# Nanobody design against Cytophagales TsaE

Target, the tRNA threonylcarbamoyladenosine biosynthesis protein TsaE from Cytophagales: MQILSIANLAALPTAAQQLAAAITASGCAVVAFEGEMGAGKTTLIRALCAALGVEDDVSSPTFALVNEYRDGQGQPVYHFDFYRIDSEEEATRMGVAEYFDSGYLCLVEWPGRVAGLLPPQRLLVEVTVTGPESRQLSISNEQ

Starting nanobody, numbered sequentially along its chain: DVQLQASGGGSVQAGGSLRLSCVASQNILNFFNMGWYRQVPGSQRERVALIGRWAILYAGSVEGRFTISRDNAKNSIYLQMNNLKPEDSAVYYCRAVLRGYYWGQGTQVTVSS

Predicted starting complex, target first:
């Protein structure tokens, strides 16, 4: 529904602020990031977290599956990476549904690995490579 | 559970100003966002302004003329509407988002030429 072009790395902070505004407007606490490996999902999430006032070091929690940060207002932000998850059953045992139902922001990499656990109301961010430093974001509500 | 009371509507001439208020029954920091919508008869409600945890947003038609703000101590949001135009005439609704949508009663704004 909404398309954001990111011409280069210098444009990333502005795009992250626009993404933060889109998340705010959506009312969706769960934000699913789609894109091929190397598309820059974690780089985008880091920039987004900076726009939200997160001061923690942001990195992909691939092996831990979830990291917790605090935004500029002290609210938790949960960052998931399901790349290495064995099954949706494993995610269920780890209690991911409680995070998704919490009302706090959940940033989810590799959401297809847990598609059955995602709430129907979520924001989809598709990251497409358009050049060496350029990307396009496609932002839509899933409901 | 969530109640919103909007007020401050009225009639003004074009170029005038009005300030809308919306008081919530609970701490507005708990909401994902709050905002103002407007509706003319026979049309869908359109978003005018939102204020949330991370951003403030305006419809393009009101940007630069309207300002949304909040007072956490009074559990209230406000819409300052300056340089009003006849096309701003509508019923204005306050909305809050928690896990669902909660709407206040409308307040009529009428702008005459």

All structures and mutation effects described here come from computational prediction, not measurement.

## Variant 1: N30V

The N30V variant, set against the starting design, is predicted to be a roughly equivalent binder. Neither asparagine nor valine at this CDR1 position makes a lasting contact with the target, so the exchange of a polar side chain for a nonpolar one has little to act on. The starting design stays.

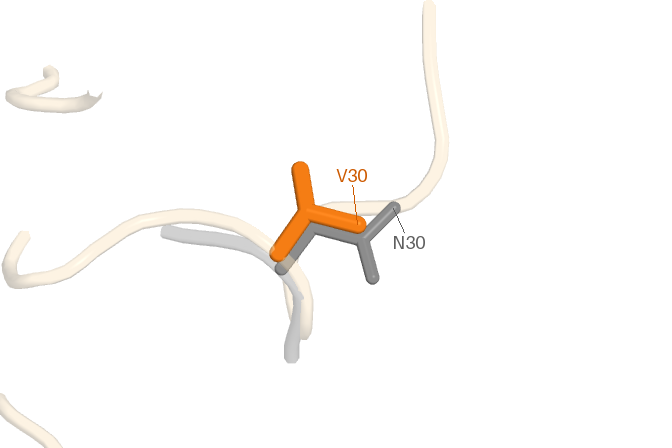
N30V is shown in the close-up colors (old side chain gray, new orange, target blue), with no target residue near enough to draw. Each close-up shows one of several predicted models, with close polar atoms joined by dashes; the text counts only contacts that most of the models share.

## Variant 2: W54K

The W54K variant is predicted to be a far weaker binder than the starting design. In CDR2, W54 rests against target I23, T24, L52 and L105 and hydrogen bonds to target D71. With lysine, no reliable binding arrangement emerges. A positive charge might suit D71, but a flexible chain probably cannot replace the indole ring on this largely hydrophobic patch.

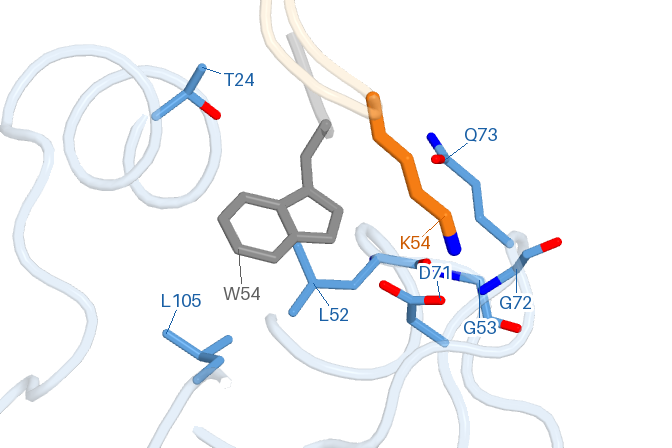
W54K is overlaid on the earlier pose, near target T24, L52, D71 and L105.

## Variant 3: R99A

Relative to the starting design, R99A greatly weakens the predicted association. R99, in CDR3, lies against target D101 and hydrogen bonds to its backbone. Alanine has neither the reach nor the side-chain donors for this, which may be why the modelled complex becomes uncertain.

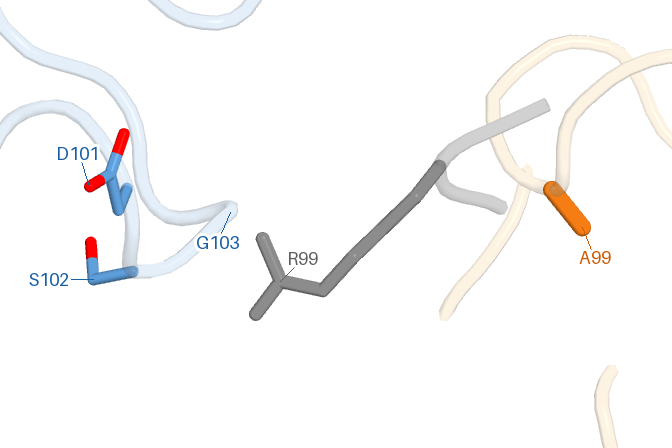
R99A is overlaid on the earlier pose, beside target D101, S102 and G103.

## Variant 4: W54S

The predicted affinity with W54S trails that of the starting design by a wide margin. Serine can hydrogen bond, but it is probably too short to reach target D71 or cover L52 and L105, and the binder has no dependable placement. Together with W54K, this suggests that the site needs a broad nonpolar surface.

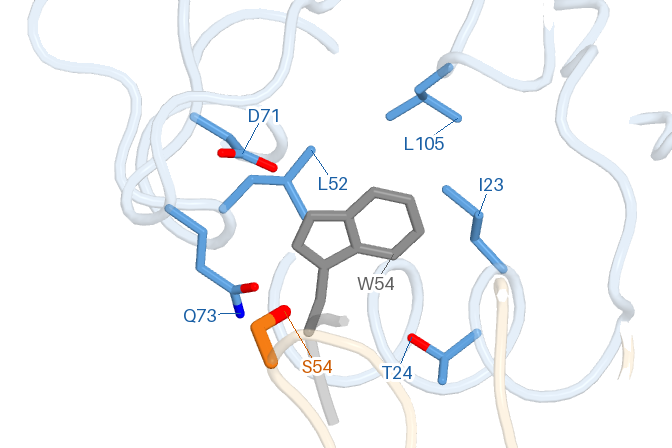
W54S is overlaid on the earlier pose, among target I23, T24, L52, D71 and L105.

## Variant 5: R53Y

With R53Y installed, the nanobody is expected to be a much poorer binder than the starting design. R53, in CDR2, hydrogen bonds to the backbone of target G103 and uses its own backbone to bond to target Q73. Tyrosine could in principle keep the latter bond, yet the docking becomes unreliable. Arginine's flexible reach or charged tip therefore seems important.

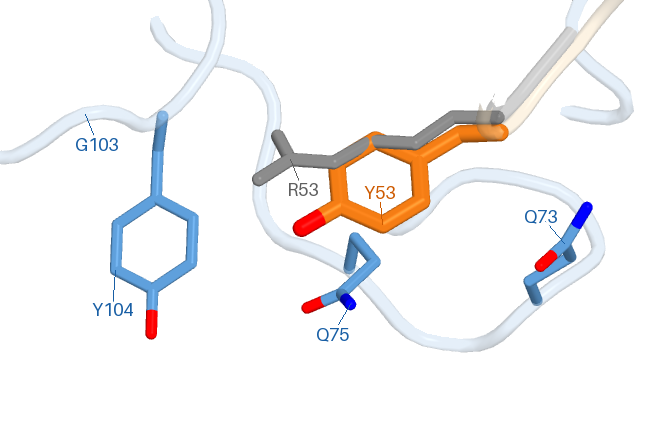
R53Y is shown with target Q73, Q75, G103 and Y104.

## Variant 6: F32T

Carrying F32T, the binder is predicted to attach far less firmly than the starting design. F32, in CDR1, covers the end of a target helix at I23 and T24 and the following loop at G27, C28 and A29. Threonine yields no convincing complex, probably because it is too small and polar to cover this surface.

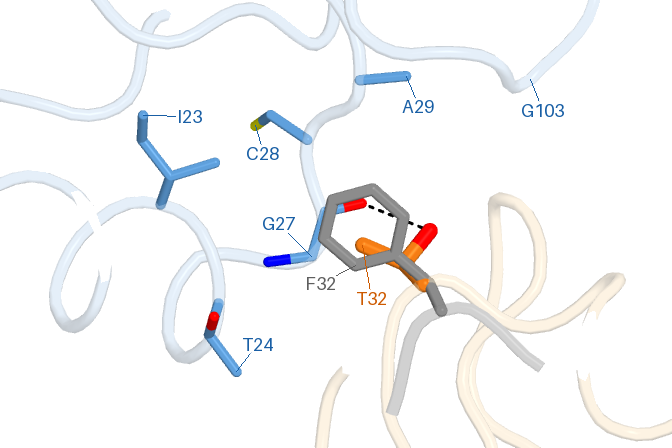
F32T is shown with target I23, T24, G27, C28 and A29.

## Variant 7: N33D

The N33D variant, set against the starting design, is predicted to be a far weaker binder. N33, in CDR1, hydrogen bonds to the backbone of target T24, most likely by donating to a carbonyl near the helix end. Aspartate keeps the shape but replaces the donor with a negative charge, a poor partner for carbonyl oxygens. Its binding mode is unresolved.

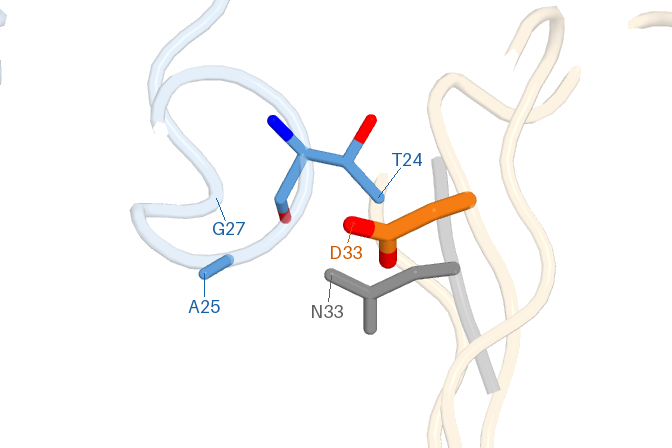
N33D is shown with target T24, A25 and G27.

## Variant 8: N33S

The N33S variant is expected to bind much more weakly than the starting design. Serine offers a donor on a shorter side chain, and the nanobody again has no trustworthy position on the target. The bond to the target's T24 backbone seems to require reach as well as polarity.

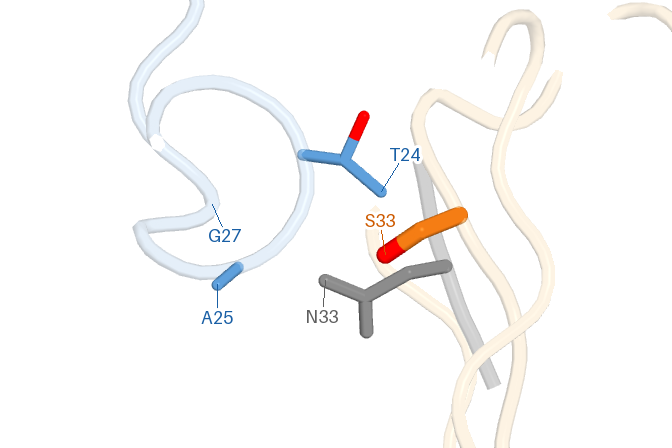
N33S is shown beside target T24, A25 and G27.

## Variant 9: L57G

Relative to the starting design, L57G sharply weakens the predicted association. L57, in CDR2, only grazes target A21, T24 and A25, yet glycine leaves the complex poorly defined. Such light contacts do not explain so large a loss. Glycine may loosen the segment that presents the binder's R53 and W54.

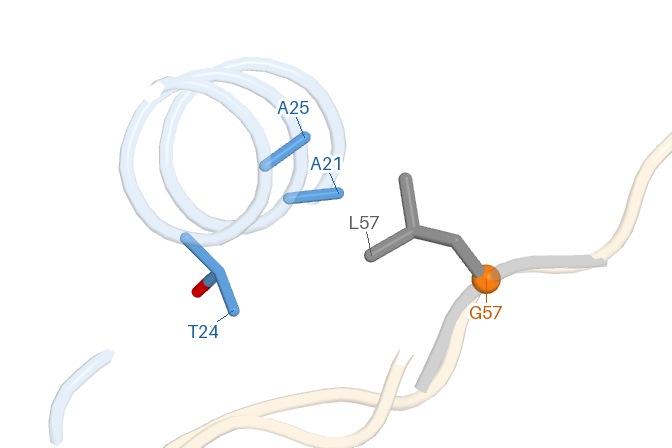
L57G is overlaid on the earlier pose, near target A21, T24 and A25.

## Variant 10: F32I

The predicted affinity with F32I about equals that of the starting design, which stays. Isoleucine keeps contact with target G27 and A29 but gives up I23, T24 and C28. The binder's R53 loses its hydrogen bonds to target Q73 and G103 and settles against Q75, while its W54 leaves target T24. An aromatic ring appears dispensable at position 32 if the replacement is nonpolar and sizeable.

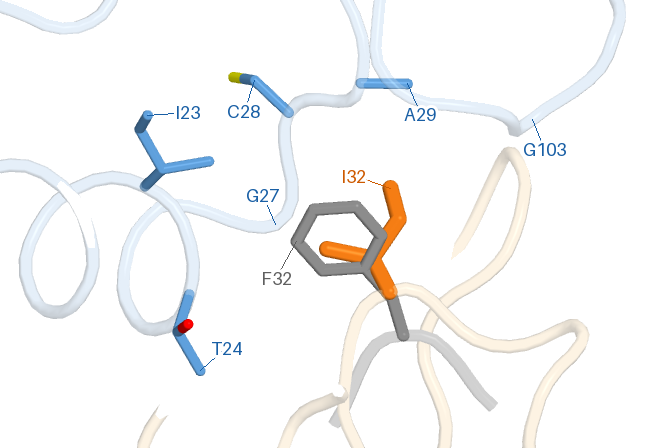
F32I is shown with target I23, T24, G27, C28 and A29.

## Variant 11: F32M

With F32M installed, the nanobody is predicted to be a better binder than the starting design. Like isoleucine, methionine contacts only target G27 and A29, and the binder again loses the R53 bond to G103 and the W54 contact with T24. Here, however, R53 forms a salt bridge with target D71, and both R53 and the binder's L29 lie against target Q73. The flexible methionine may let these neighbors seat better. This becomes the best design so far, and M32 is carried forward.

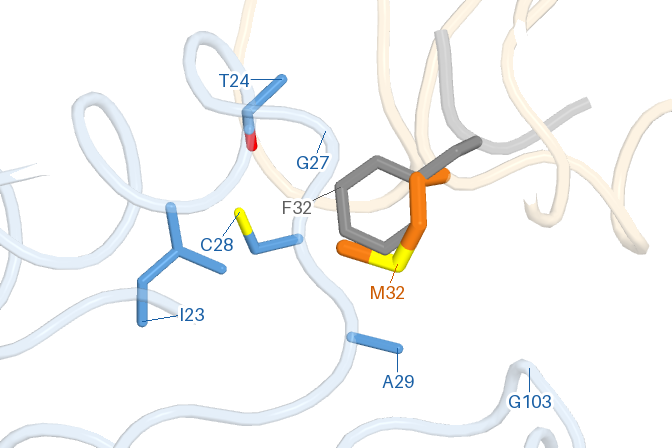
F32M is shown against target I23, T24, G27, C28 and A29.

## Variant 12: N33Q

Carrying N33Q, the binder is predicted to attach less firmly than the best design so far. Glutamine keeps the bond to the target's T24 backbone and adds one to that of A25. However, binder L29 leaves target Q73, and binder R99 loses a hydrogen bond to the backbone of target S102. The amide seems to suit the site, but its longer tether may shift the nanobody.

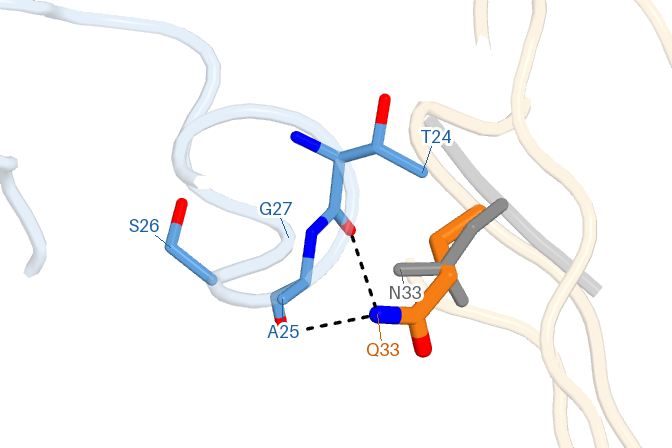
N33Q is shown with target T24, A25, S26 and G27.

## Variant 13: N33L

The N33L variant, set against the best design so far, is predicted to be a far weaker binder. Leucine is close to asparagine in size, but its side chain cannot hydrogen bond to the target's T24 backbone, and no credible complex results. The substitutions at position 33 together point to a need for a neutral donor of asparagine's length.

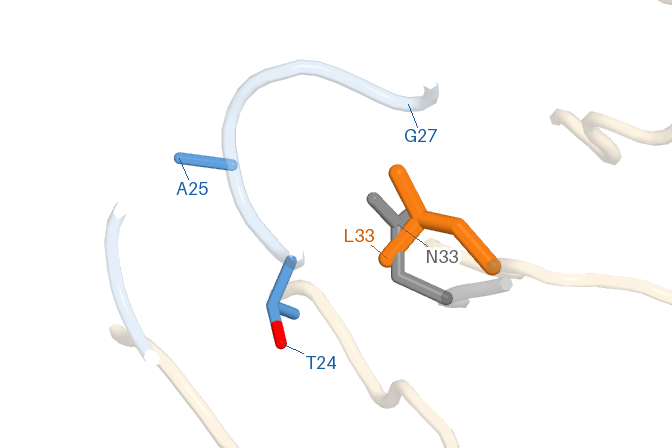
N33L is shown near target T24, A25 and G27.

## Variant 14: M32W

The M32W variant is predicted to bind about as well as the best design so far. Tryptophan extends the contact from target G27 and A29 to T24, C28 and L105, and hydrogen bonds to the backbone of I23 and T24. Binder W54 also regains target T24. In exchange, binder R53 loses its salt bridge with target D71, and both it and L29 stop resting on target Q73. The gains and losses appear to cancel, and M32 stays.

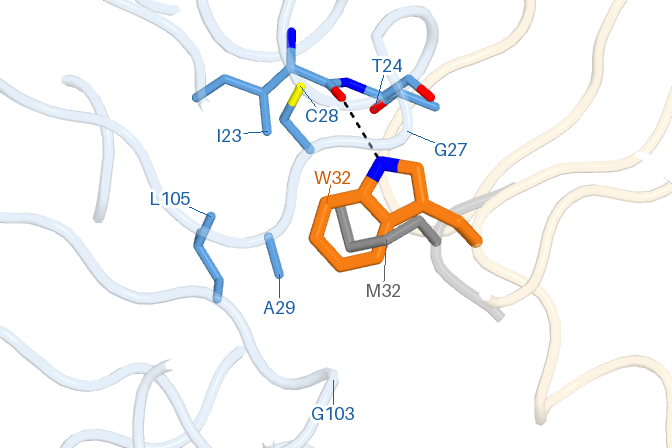
M32W is shown with target I23, T24, G27, C28, A29 and L105.

## Variant 15: N30V

Relative to the best design so far, which now carries M32, N30V strengthens the predicted association. Where asparagine has no lasting contact, valine brushes target Q75, and the binder's framework residue R70 gains a hydrogen bond to target Q73. The direct contact is so light that an adjustment of CDR1 seems the likelier cause. The same mutation is neutral alongside F32, so its value appears to depend on its surroundings. V30 is carried forward.

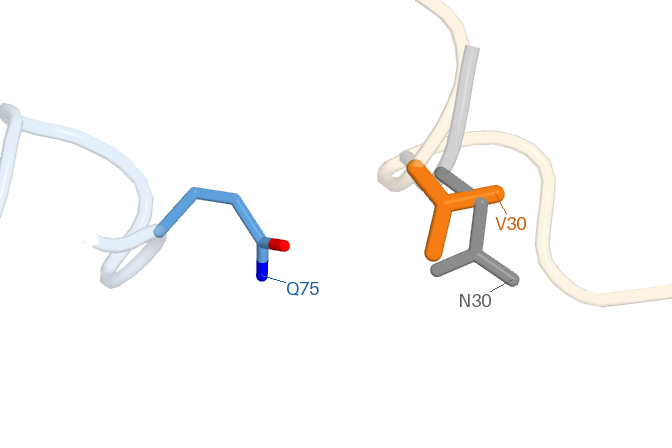
N30V is shown beside target Q75.

## Variant 16: L98F

The predicted affinity with L98F exceeds that of the best design so far. In CDR3, leucine only skims target G27, whereas phenylalanine lies against target G103 and Y104. A flat ring plausibly suits the exposed glycine backbone and its aromatic neighbor. Binder R99 also settles against target S102 and G103, and framework R47 gains a hydrogen bond to the backbone of target A25. F98 joins M32 and V30.

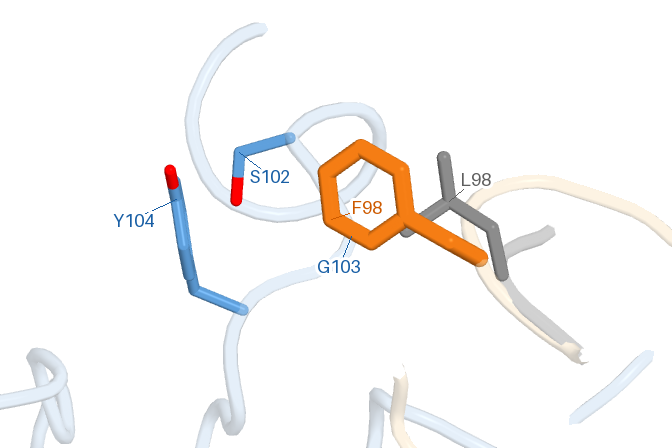
L98F is shown with target S102, G103 and Y104.

## Variant 17: A55V

With A55V installed, the nanobody is expected to be a poorer binder than the best design so far. A55, in CDR2, fits against A21 and T24 on the target helix, and valine keeps only T24. Binder W54 gains target I23, but L50 leaves target A25, and L29 and R53 no longer rest on target Q73. The branched side chain probably crowds a close fit, so A55 stays.

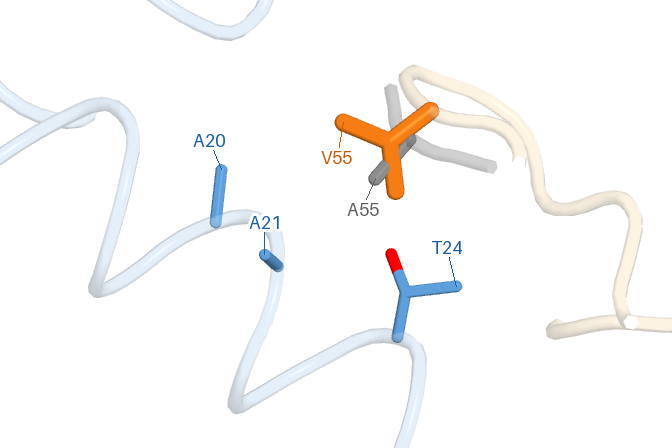
A55V is shown with target A20, A21 and T24.

## Variant 18: L50A

Carrying L50A, the binder is predicted to attach less firmly than the best design so far. L50, in CDR2, rests on target A25, while alanine makes no persistent contact. Leucine's length seems necessary to reach this small nonpolar residue, and L50 stays.

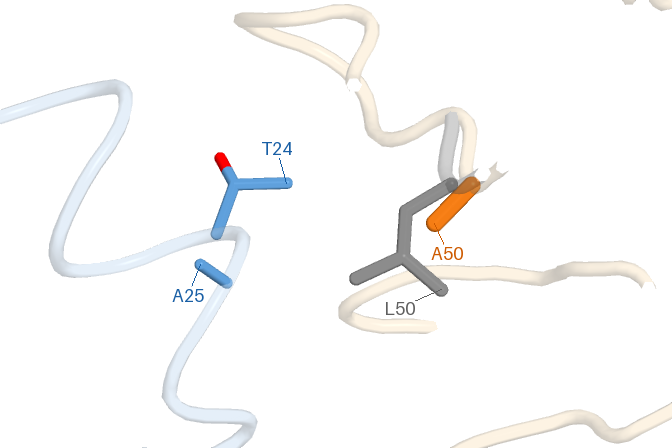
L50A is shown near target T24 and A25.

## The final design

The best design overall is variant 16, which combines N30V, F32M and L98F. It has a confidently modelled interface and is predicted to bind far better than the starting nanobody.

Final sequence: DVQLQASGGGSVQAGGSLRLSCVASQNILVFMNMGWYRQVPGSQRERVALIGRWAILYAGSVEGRFTISRDNAKNSIYLQMNNLKPEDSAVYYCRAVFRGYYWGQGTQVTVSS

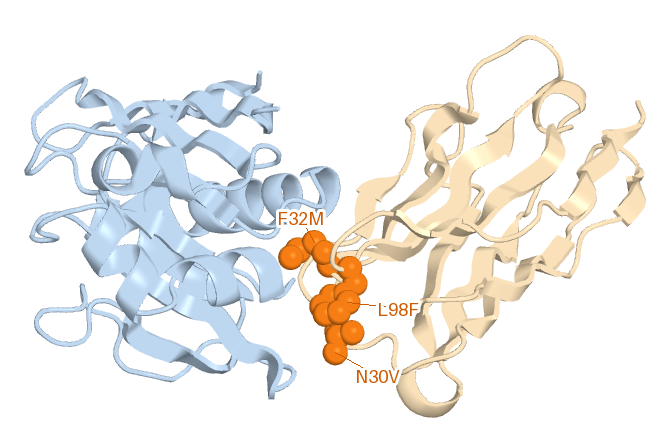
The final complex has the target in pale blue, the binder in pale orange and the side chains that differ from the start as orange spheres.

## What this target wants from a binder

Along the target's A21–A25 helix, the predictions favor close nonpolar contact from binder L50, a small A55 and L57, with N33 hydrogen bonding to the T24 backbone. For the adjoining G27–A29 loop, they favor a sizeable hydrophobic residue at binder position 32. Methionine and tryptophan do about equally well, with phenylalanine and isoleucine behind.

Binder W54 covers target L52 and L105 and bonds to D71, while R53 pairs with D71 and lies along Q73 and Q75. Binder L29 and R70 also engage Q73, and valine at position 30 is favored once M32 is present. At the target's D101–Y104 stretch, the predictions favor an aromatic ring at binder position 98 and arginine's reach and donors at 99.

The predictions argue most strongly against replacing W54 with a small or charged residue, R53 with tyrosine, R99 with alanine or L57 with glycine. The same goes for threonine at 32 and for loss of the amide at 33. Lengthening N33, enlarging A55 and shortening L50 carry smaller predicted costs, and added local contacts bring no predicted gain when they come at the expense of those around target D71 and Q73.